# Reading an antibody interface on a bacterial rhodanese domain

The target is a rhodanese domain-containing protein from bacteria, and the sequence shown may be one domain of it. Rhodanese domains are best known for sulfur chemistry. The binder is an antibody Fv, made of a heavy and a light variable domain.

Target sequence: MEFEITVIEAFERMQKSEELQLLDLRPAQDFQKKSIPGFVNLPMSELSAELGQLGGKKTTLLLCEDGSKSHQARVLLEACGYPSLVIRGGMKDWEGIIEPALGDI

Starting binder, heavy chain then light chain: VH: EVQLQQSGPELEKPGASVKISCMASGYTSTKVLYNWVKQSNGKSLEWIGNIYTGNDNIRYNQKFKDKATLTVDKSSSTAYMQLKSLTSEDSAVYYCARMDFDGENGDPMEYWGQGTSVTVSS VL: DIVMTQSPATLSVTPGDRVSLSCRASQSVGLDLHWYQQKSHESPRLLIKYASQSVIPSRFSGSGSGSDFTLSINSVEPEDVGVYYCQNLGRTPYTFGSGTKLEIK

Structure prediction before any mutation:
């Protein structure tokens, strides 16, 4: 089974109105500077304390800066019964791949 | 620092049950993941299962689902594993390993108990 | 179950050598792989998490992704004697490799 997806795959699933939970694990200050519409900030440092706000059966997409922290979060979420996927490359890949495809510059 | 102290060695007869404890001390989070691992012949490591103390969710290796039962006592910060219907194949060292999720920047920290030897007479 | 294959089974080295230990997964585990060291009569000890994240700054480093992973020791010391295990964290059961025993000549 897959445990990560690309930013392209994540974007496509988000466009399909799929029932997803979109979590941004970056620190709050990074989220406040720049965030992807639809993502909710739940910093990695707060994740274990705040798991109760997640929907039980929705697939959670996990975003961090470069994808590395999201693998740690996935282990926790799966152990808690929350299906989850790592967004490969995190915010860096989103900025490098998705944002140019959406804009004309 | 978190330390895990497991219960002492067990010598049992075939068909018996044993309950191994794993008590956490030091600064401890209340929401942690306890894993249990079997080591046979001082070599082979097998993951048995885990239990998350935040919502009591339990996952088993299918191989062990009818052998092991995982529980926690949150008030004493103690995890337990019960092994039932013991056979000589259950003779091994059993470890608890605990992952805390409240490290710096949310980095998980992993701690291991000293192991519990279980010997089942033939 | 994902089978984790480690090679070599035993590695005999001279102090100061740079060595590499191999771990291959039968199916992709992404970055969800840990490396452990177990010294005689001790519990396993986590060295590397998520393929490449060192737990303590040290002579140990990890690399690889997907199904092929390497643990490197840049200058072996006598205290490094022990057995090294990789573990799949990609999906349950979280299987271990059979280990590589490191010996000093």
């Amino acid at each position: 089974m897959e445990f990560e997806i690309t930013v392209i795959e994540a974007f496509e699933r988000m466009q399909k109105s799929e029932e997803l939970q979109l979590l941004d694990l970056r620190p709050a200050q990074d989220f406040q500077k720049k965030s992807i519409p639809g993502f909710v900030n739940l910093p990695m440092s707060e994740l274990s304390a705040e798991l109760g706000q997640l929907g039980g059966k929705k697939t959670t997409l996990l975003l961090c800066e470069d994808g590395s922290k999201s693998h740690q979060a996935r282990v926790l979420l799966e152990a808690c019964g929350y299906p989850s996927l790592v967004i490969r490359g995190g915010m860096k890949d989103w900025e490098g791949i998705i944002e140019p495809a959406l804009g004309d510059i | 620092e978190v330390q895990l102290q497991q219960s002492g060695p067990e010598l049992e007869k075939p068909g018996a049950s044993v309950k191994i404890s794993c008590m956490a001390s030091g600064y401890t989070s209340t929401k942690v993941l306890y894993n249990w691992v079997k080591q046979s012949n001082g070599k082979s490591l097998e993951w048995i299962g885990n239990i998350y103390t935040g919502n009591d969710n339990i996952r088993y290796n299918q191989k062990f689902k009818d052998k092991a039962t995982l529980t926690v006592d949150k008030s004493s910060s103690t995890a337990y594993m019960q092994l039932k219907s013991l056979t000589s194949e259950d003779s091994a060292v059993y470890y608890c390993a605990r992952m805390d999720f409240d490290g710096e920047n949310g980095d998980p920290m992993e701690y291991w108990g000293q192991g519990t030897s279980v010997t089942v007479s033939s | 179950d994902i089978v984790m294959t480690q090679s070599p089974a035993t590695l005999s080295v001279t102090p100061g050598d740079r060595v590499s230990l191999s771990c291959r997964a039968s199916q992709s585990v992404g970055l969800d792989l840990h490396w452990y060291q177990q010294k005689s009569h001790e519990s396993p000890r986590l060295l590397i998490k998520y393929a490449s994240q060192s737990v303590i700054p040290s002579r140990f480093s990890g690399s690889g992704s997907g199904s092929d992973f390497t643990l490197s020791i840049n200058s072996v010391e006598p205290e490094d004697v022990g057995v090294y295990y990789c573990q799949n964290l990609g999906r349950t059961p979280y299987t271990f490799g059979s280990g590589t025993k490191l010996e000093i000549k």

Every structure and every outcome below is a model's computed view of the interface, not a laboratory result. Residues are numbered sequentially along each chain, not by an antibody numbering scheme.

The site is mostly helical. In the starting model, the heavy chain covered the target's Ser48 to Leu51 and Leu76 to Cys80. Its Tyr52 lay against Leu51, Leu76 and Cys80, Asn55 and Asn57 hydrogen-bonded to the backbone of Cys80 and Ala79, and Phe101 rested on Leu76. The light chain sat over the target's His71 to Val75, where its Asp32 formed a salt bridge with Arg74. Each round changed the best design so far, so try to guess each outcome before reading on.

## Round 1: heavy chain position 31

The replacement was alanine in place of Lys31 in the heavy chain's first loop. The lysine side chain made a hydrogen bond to the backbone of the target's Ala49.

Carrying alanine in place of Lys31, the binder was predicted to bind better than the starting design, and the replacement was carried forward. Ala31 had no lasting contact with the target, so the hydrogen bond was lost without an obvious substitute. Perhaps a long, charged side chain was a poor fit beside small, uncharged Ala49.

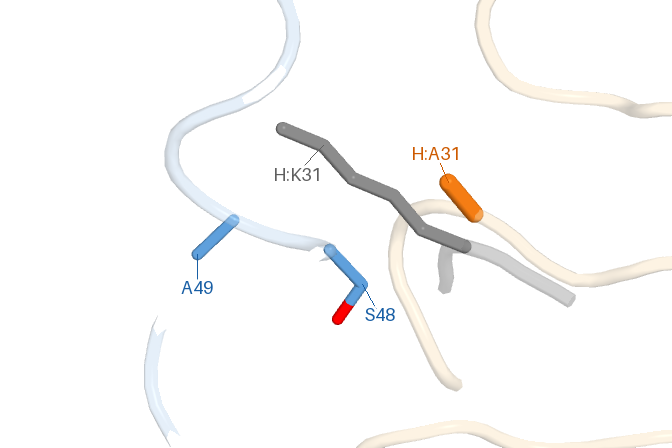
Heavy-chain alanine in place of Lys31, with the old side chain in gray, the new one in orange and the target's Ser48 and Ala49 in blue. Only one of the repeated predictions is pictured each time, with dashes for its possible hydrogen bonds; the description keeps to bonds found in a majority of the models.

## Round 2: heavy chain position 105 and light chain position 50

Two replacements came together: aspartate in place of Asn105 in the heavy chain's third loop, and threonine in place of Tyr50 in the light chain's second loop. Asn105 only grazed the target's Ser45 and Lys69. Tyr50 lay against His71, Gln72 and Val75.

With both replacements introduced, binding to the target was predicted to improve, and both were kept. Asp105 grazed Met44 and Lys69, while Thr50 touched His71 and hydrogen-bonded to Gln72. Elsewhere, heavy Ala31 now met Ala49, heavy Leu33 met Leu76, and heavy Tyr52 gained a hydrogen bond to the backbone of Gly52. A negative charge near Lys69 and a small polar group beside Gln72 are both plausible helps, but the pair was never separated.

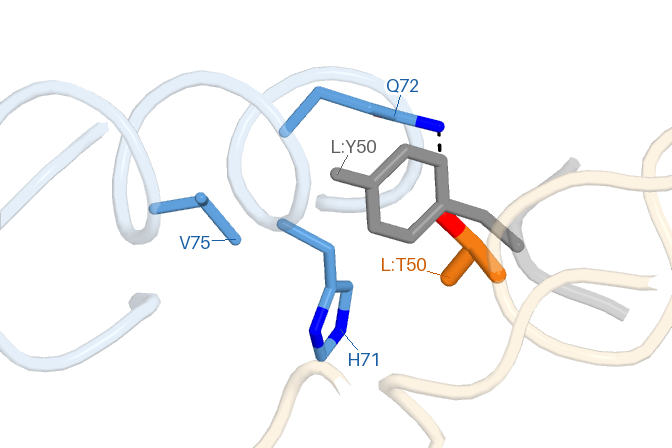
Light-chain threonine in place of Tyr50, near the target's His71, Gln72 and Val75.

## Round 3: heavy chain positions 59 and 106

This round paired tryptophan in place of Arg59, in the second loop, with serine in place of Gly106, in the third. Arg59 hydrogen-bonded to the backbone of the target's Glu78 and rested on Ala79. Gly106 skimmed Met44 and Ser45.

The double variant's predicted binding underperformed the best design so far, which stayed unchanged. Trp59 kept both of the arginine's contacts, and Ser106 settled against Met44. Heavy Phe101 lost its contact with Ala73, while light Lys49 and Arg91 each gained a hydrogen bond. These contacts do not explain the decline, nor do they show which replacement was responsible.

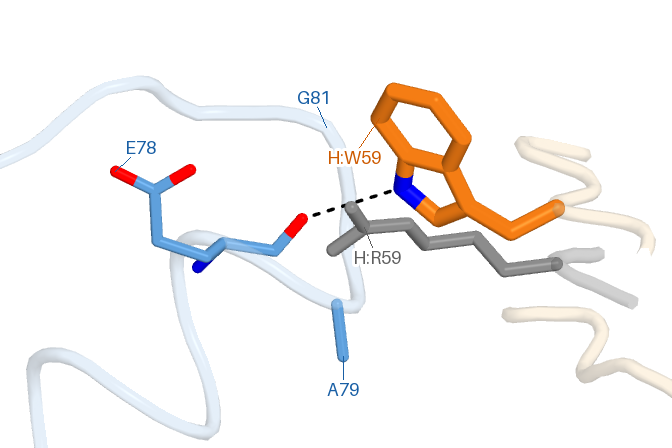
Heavy-chain tryptophan in place of Arg59, near the target's Glu78, Ala79 and Gly81.

## Round 4: heavy chain positions 105 and 106

Here phenylalanine in place of Asp105 was combined with asparagine in place of Gly106. Asp105 skimmed the target's Met44 and Lys69, and Gly106 skimmed Met44 and Ser45.

As for these two replacements, the binder ended up with far worse predicted binding, and neither was kept. Asn106 gained a hydrogen bond to the backbone of Met44 and touched both Met44 and Ser45, but Phe105 found no lasting partner. Nearby, heavy Pro108 lost its contact with Gln72. Losing the negative charge near Lys69 may have contributed, though the pairing leaves the blame unassigned.

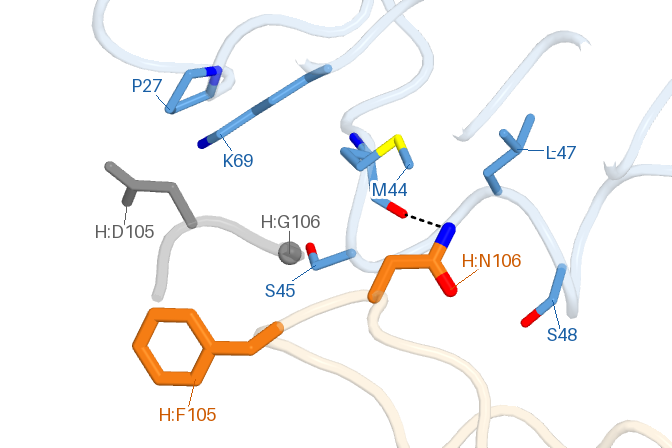
Heavy-chain phenylalanine in place of Asp105 and asparagine in place of Gly106, with the target's Met44, Ser45, Ser48 and Lys69 among the residues drawn.

## Round 5: light chain position 30

The replacement was arginine in place of Gly30 in the light chain's first loop. Having no side chain, the glycine did little more than brush the target's Met1 and Phe3.

Owing to arginine in place of Gly30, the complex was predicted to stay about as strong as before, and the best design so far was left as it was. Arg30 lay against Phe3 and formed a salt bridge with Glu4, but it also came close to the target's Arg88, which has the same charge. Attraction on one side and repulsion on the other may roughly have cancelled.

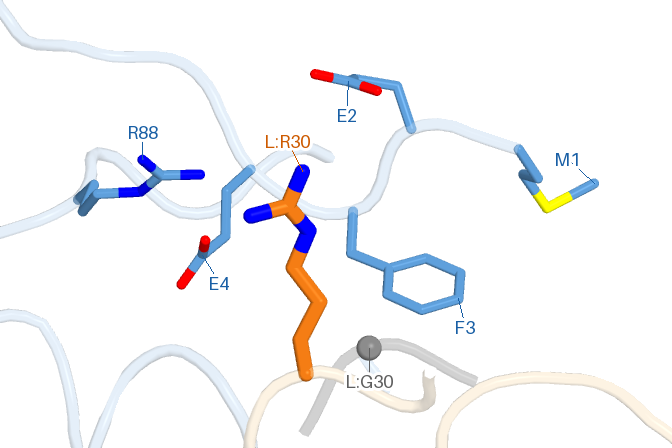
Light-chain arginine in place of Gly30, near the target's Phe3, Glu4 and Arg88.

## Round 6: heavy chain position 106

This time lysine in place of Gly106 was tried alone. The glycine still lightly touched the target's Met44 and Ser45.

Carrying lysine in place of Gly106, the binder was predicted to bind far worse than the best design so far, so the glycine remained. Lys106 made no lasting contact, and the one gain was a hydrogen bond from light Lys49 to Gln72. A long, charged side chain with no partner beside hydrophobic Met44 is a likely burden.

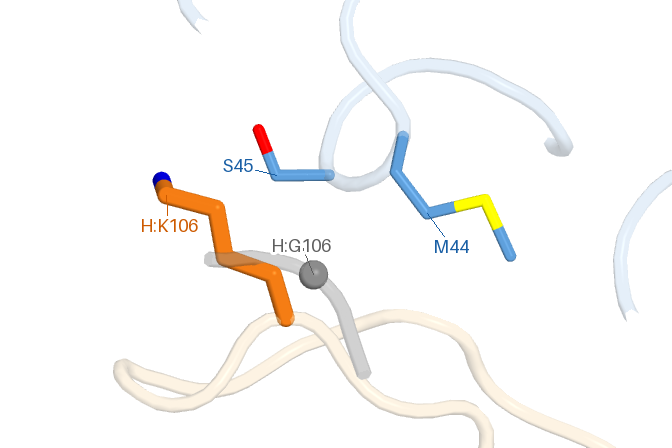
Heavy-chain lysine in place of Gly106, near the target's Met44 and Ser45.

## Round 7: light chain position 90

The replacement was leucine in place of Gly90 in the light chain's third loop. The glycine's backbone hydrogen-bonded to the target's Arg74.

With leucine in place of Gly90, binding to the target was predicted to weaken greatly, and the change was dropped. Leu90 kept the backbone hydrogen bond and even gained contact with Phe3. Across the interface, however, heavy Ala31 and Leu33 lost their contacts with Ala49 and Leu76, and heavy Tyr52 lost its hydrogen bond to Gly52. The added bulk may have disturbed the fit, although the local contacts alone would not suggest so large a loss.

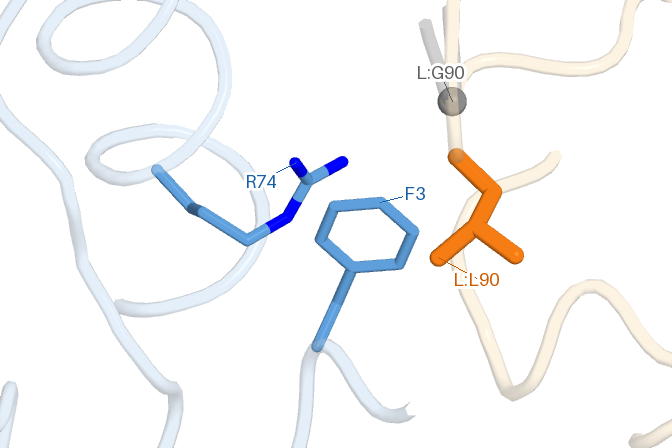
Light-chain leucine in place of Gly90, near the target's Phe3 and Arg74.

## Round 8: light chain position 93

Next came glycine in place of Pro93, also in the light chain's third loop. The proline had no lasting contact with the target.

The predicted binding of the variant with glycine in place of Pro93 outperformed the best design so far, and the replacement was carried forward. Gly93 touched nothing either, so any benefit was indirect. Light Ile2 and Val29 now met Phe3, and the backbone of light Leu31 hydrogen-bonded to His71. In exchange, heavy Ala31, Leu33 and Tyr52 each lost a contact. The new hydrophobic contacts around Phe3 may account for part of the gain.

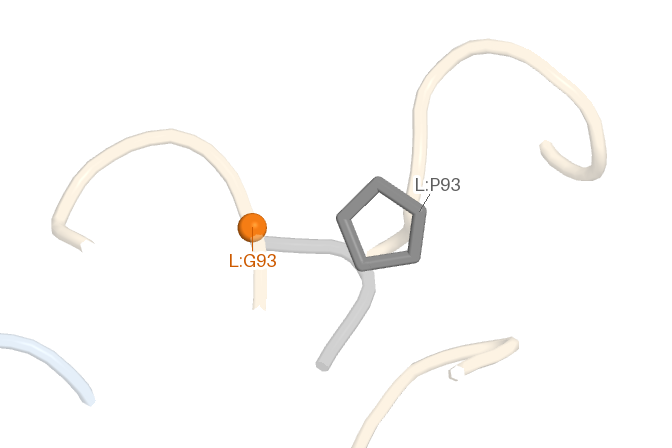
Light-chain glycine in place of Pro93, with no target residue close enough to be drawn.

## Round 9: heavy chain position 106

Proline in place of Gly106 was the replacement. In the current model, the glycine just reached the target's Gln72.

As for proline in place of Gly106, the binder ended up with predicted binding about as good as before, and the glycine was retained. Pro106 lay against Met44 and Gln72, and heavy Glu104 gained a hydrogen bond to Ser45. Against that, heavy Arg59 lost Ala79, light Asn88 lost Phe3, and light Leu31 lost its backbone hydrogen bond to His71. The gains and losses may have offset one another.

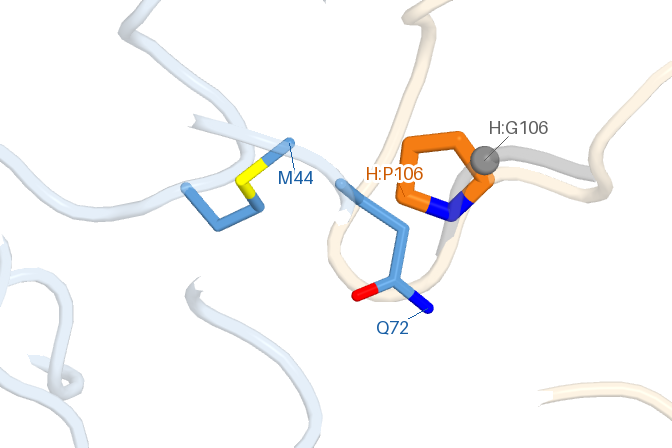
Heavy-chain proline in place of Gly106, near the target's Met44 and Gln72.

## Round 10: light chain position 30

Aspartate in place of Gly30 was tried in the light chain's first loop. The glycine now grazed the target's Glu4 and His71.

Owing to aspartate in place of Gly30, the complex was predicted to weaken, and the change was not kept. Asp30 touched both neighbors and hydrogen-bonded to His71, but it also brought its negative charge close to that of Glu4. The backbone hydrogen bond from light Leu31 to His71 disappeared. Repulsion from Glu4 is a reasonable suspect.

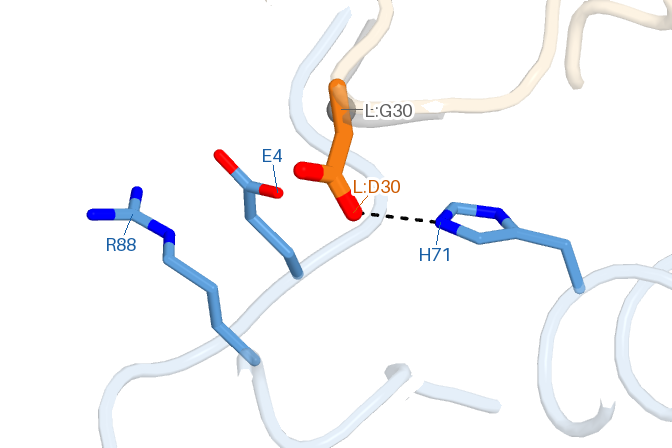
Light-chain aspartate in place of Gly30, near the target's Glu4, His71 and Arg88.

## Round 11: light chain position 30

The same position then received alanine in place of Gly30, a small, uncharged side chain. The glycine's light touches on the target's Glu4 and His71 were unchanged.

Carrying alanine in place of Gly30, the binder was predicted to bind worse than the best design so far, so the glycine stayed. Ala30 rested against Glu4, and again light Leu31 lost its backbone hydrogen bond to His71. Since alanine has no charge, repulsion cannot be the whole story here. Even a little extra size may have been unwelcome.

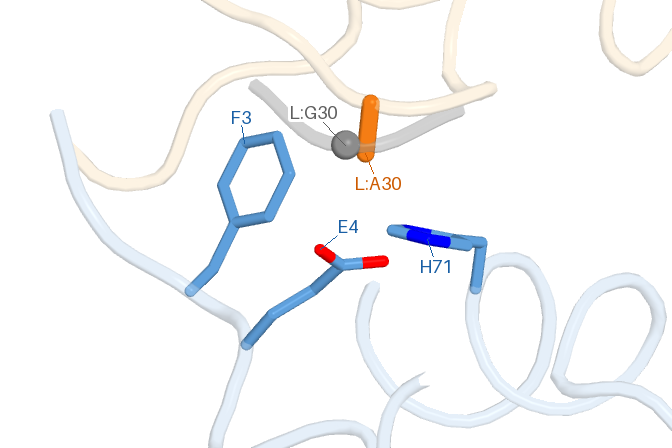
Light-chain alanine in place of Gly30, near the target's Phe3, Glu4 and His71.

## Round 12: heavy chain position 59

The replacement was serine in place of Arg59 in the heavy chain's second loop. The arginine lay along the target's Glu78 and Ala79.

With serine in place of Arg59, binding to the target was predicted to improve, and the serine was carried forward. Ser59 made no lasting contact, and no other contact was reported to change. The contacts therefore do not explain the gain, though a smaller side chain may simply have suited this edge better.

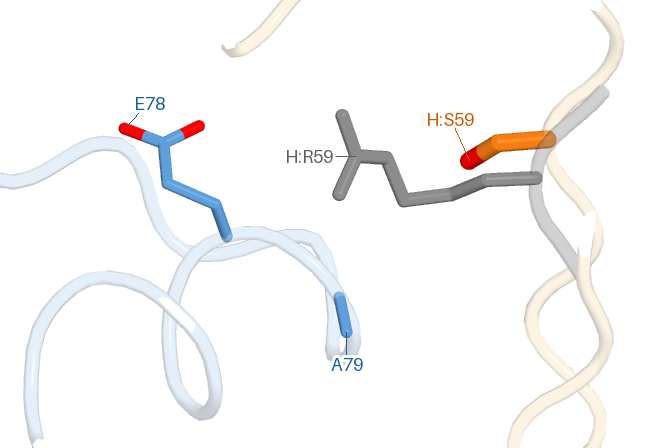
Heavy-chain serine in place of Arg59, near the target's Glu78 and Ala79.

## Round 13: heavy chain position 105

Proline in place of Asp105 was tested in the heavy chain's third loop. The aspartate made light contact with the target's Met44, Ser45 and Lys69.

The predicted binding of the variant with proline in place of Asp105 underperformed the best design so far, and the aspartate was kept. Pro105 rested on Met44, and heavy Met99 gained contact with Gln72, while light Leu31 lost its backbone hydrogen bond to His71. As in the earlier pairing with phenylalanine, the negative charge near Lys69 was gone, which may be part of the cost.

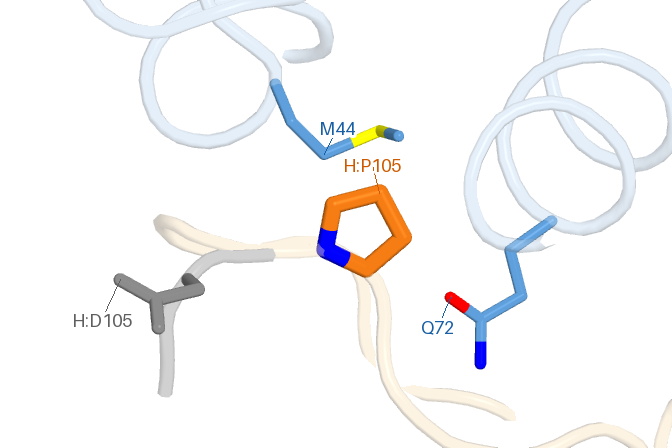
Heavy-chain proline in place of Asp105, near the target's Met44 and Gln72, with the old binder laid onto the new pose.

## Round 14: heavy chain position 101

The replacement was tyrosine in place of Phe101, which adds one hydroxyl group to the ring. The phenylalanine rested against the target's Leu76.

As for tyrosine in place of Phe101, the binder ended up with far worse predicted binding, and the phenylalanine stayed. The model could not place the new complex with confidence, so there are no reliable new contacts to read. A polar hydroxyl may be poorly tolerated near hydrophobic Leu76.

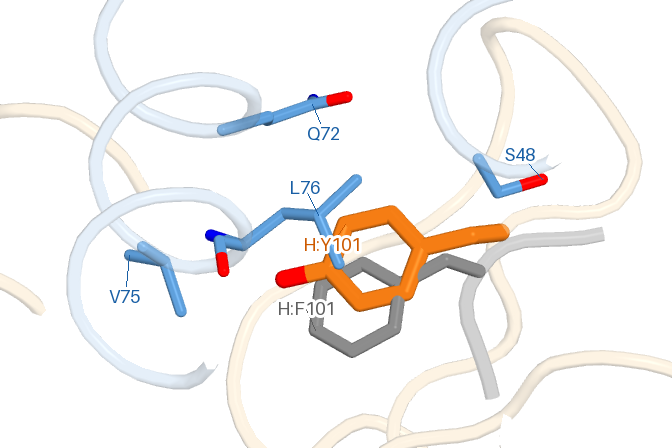
Heavy-chain tyrosine in place of Phe101, near the target's Ser48, Gln72, Val75 and Leu76.

## Round 15: light chain positions 31 and 90

Phenylalanine in place of Leu31 came together with serine in place of Gly90. Leu31 touched the target's Ser68 and His71 and hydrogen-bonded to His71 through its backbone. Gly90 brushed Phe3 and Arg74.

Owing to these two replacements, the complex was predicted to weaken greatly, and neither was kept. Phe31 held on to Ser68 but lost both interactions with His71. Ser90 only brushed Phe3, and light Asn88 lost its contact there. Fewer contacts fit the poorer outcome, but this round cannot divide the blame.

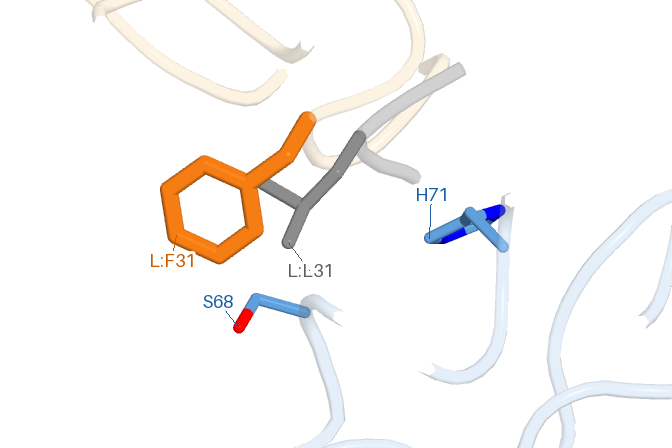
Light-chain phenylalanine in place of Leu31, near the target's Ser68 and His71.

## Round 16: light chain position 91

Lysine in place of Arg91 was the replacement, in the light chain's third loop. The arginine touched the target's Met1 and Glu78, formed a salt bridge with Glu78, and hydrogen-bonded to the backbone of Ser84.

Carrying lysine in place of Arg91, the binder was predicted to bind worse than the best design so far, so the arginine stayed. Lys91 preserved the salt bridge and the contacts with Met1 and Glu78, but not the hydrogen bond to Ser84. That missing bond is the likeliest reason, since the positive charge was unchanged.

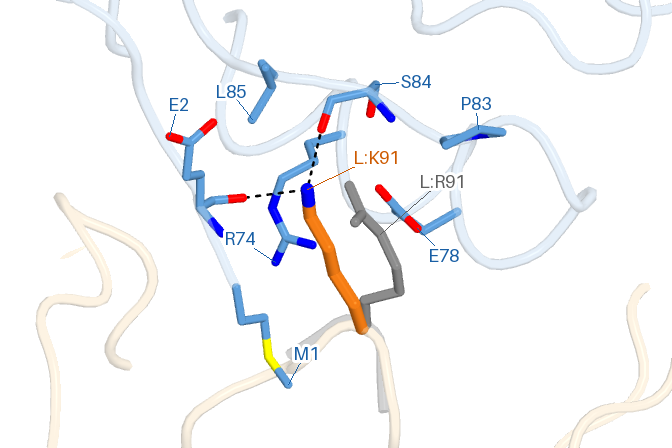
Light-chain lysine in place of Arg91, near the target's Met1, Glu78 and Ser84.

## Round 17: light chain position 31

Phenylalanine in place of Leu31 was now tried alone. The leucine still held the target's Ser68 and His71, including the backbone hydrogen bond to His71.

With phenylalanine in place of Leu31, binding to the target was predicted to weaken greatly, and the leucine was retained. Phe31 again touched only Ser68. Heavy Asn55 and Asn57 gained contacts with Cys80 and Ala79, with no sign that these made up the loss. This replacement alone was thus enough for a large predicted decline, perhaps because the bulkier ring fits poorly beside His71.

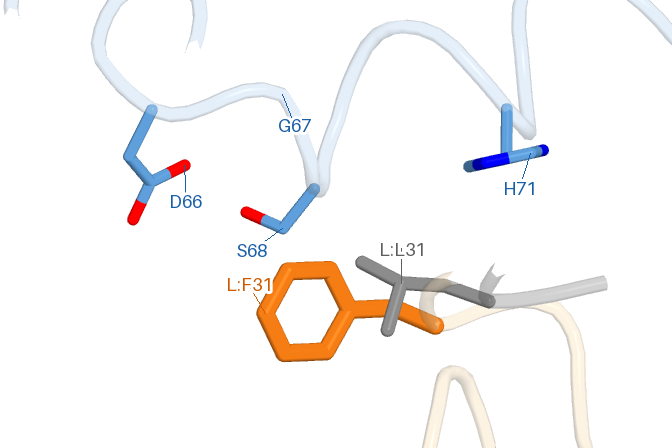
Light-chain phenylalanine in place of Leu31, near the target's Asp66, Gly67, Ser68 and His71.

## Round 18: light chain position 32

The replacement was alanine in place of Asp32 in the light chain's first loop. The aspartate touched the target's Phe3 and formed a salt bridge with Arg74.

The predicted binding of the variant with alanine in place of Asp32 fell far below that of the best design so far, and the aspartate stayed. Ala32 touched His71 instead. Light Ile2 and Val29 lost Phe3, and light Leu31 lost its backbone hydrogen bond, while the heavy chain gained a few contacts. Losing the negative charge that paired with Arg74 is the most direct explanation.

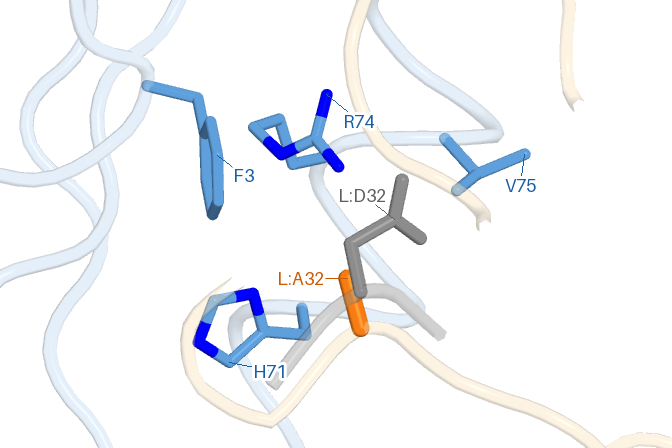
Light-chain alanine in place of Asp32, near the target's Phe3, His71, Arg74 and Val75.

## The best design overall

The best design was the one reached in round 12. It carries alanine at 31, serine at 59 and aspartate at 105 in the heavy chain, with threonine at 50 and glycine at 93 in the light chain. Its predicted binding is far better than the starting design's, and its interface was modelled with confidence.

Final binder, heavy chain then light chain: VH: EVQLQQSGPELEKPGASVKISCMASGYTSTAVLYNWVKQSNGKSLEWIGNIYTGNDNISYNQKFKDKATLTVDKSSSTAYMQLKSLTSEDSAVYYCARMDFDGEDGDPMEYWGQGTSVTVSS VL: DIVMTQSPATLSVTPGDRVSLSCRASQSVGLDLHWYQQKSHESPRLLIKTASQSVIPSRFSGSGSGSDFTLSINSVEPEDVGVYYCQNLGRTGYTFGSGTKLEIK

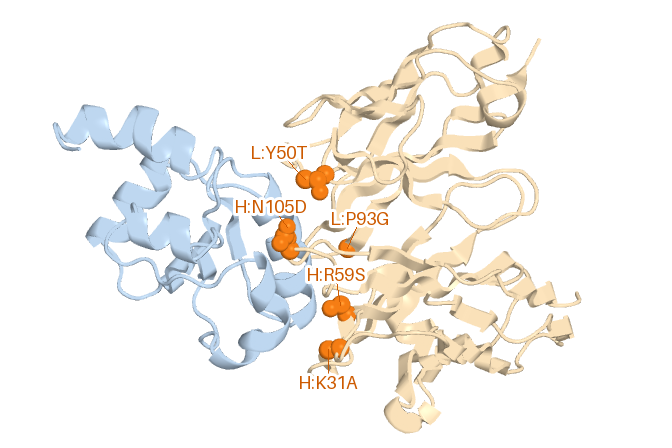
The whole final complex, with the target in pale blue, the binder in pale orange, and the side chains that differ from the start as orange spheres.

## What this target wants from a binder

The predictions favor a light chain that holds the target's Arg74, His71 and Glu78. Position 32 needs a negative charge for Arg74, position 31 favors leucine over the larger phenylalanine, and position 91 favors arginine over lysine. Glycine is the safest choice at position 90: leucine was costly there, while serine was tried only alongside a harmful partner. At position 30, glycine outdid alanine and aspartate, and arginine merely matched it in an earlier background.

In the heavy chain, the predictions favor a purely hydrophobic ring at position 101, facing Leu76. Aspartate looks best at position 105, near Lys69, though its arrival and one of its two replacements came in pairs. Position 106 tolerated proline but not lysine; serine and asparagine there were never tested alone. Tyr52, Asn55 and Asn57 hold the final modelled interface too, but they were never varied, so their importance is only inferred.

Finally, the predictions favor trimming side chains that contribute little. Small residues at heavy positions 31 and 59 improved the outlook even as contacts vanished, and so did glycine at light position 93, which touched nothing. What to avoid is bulk or unpartnered charge in tight places, and the assumption that more contacts always mean a better binder.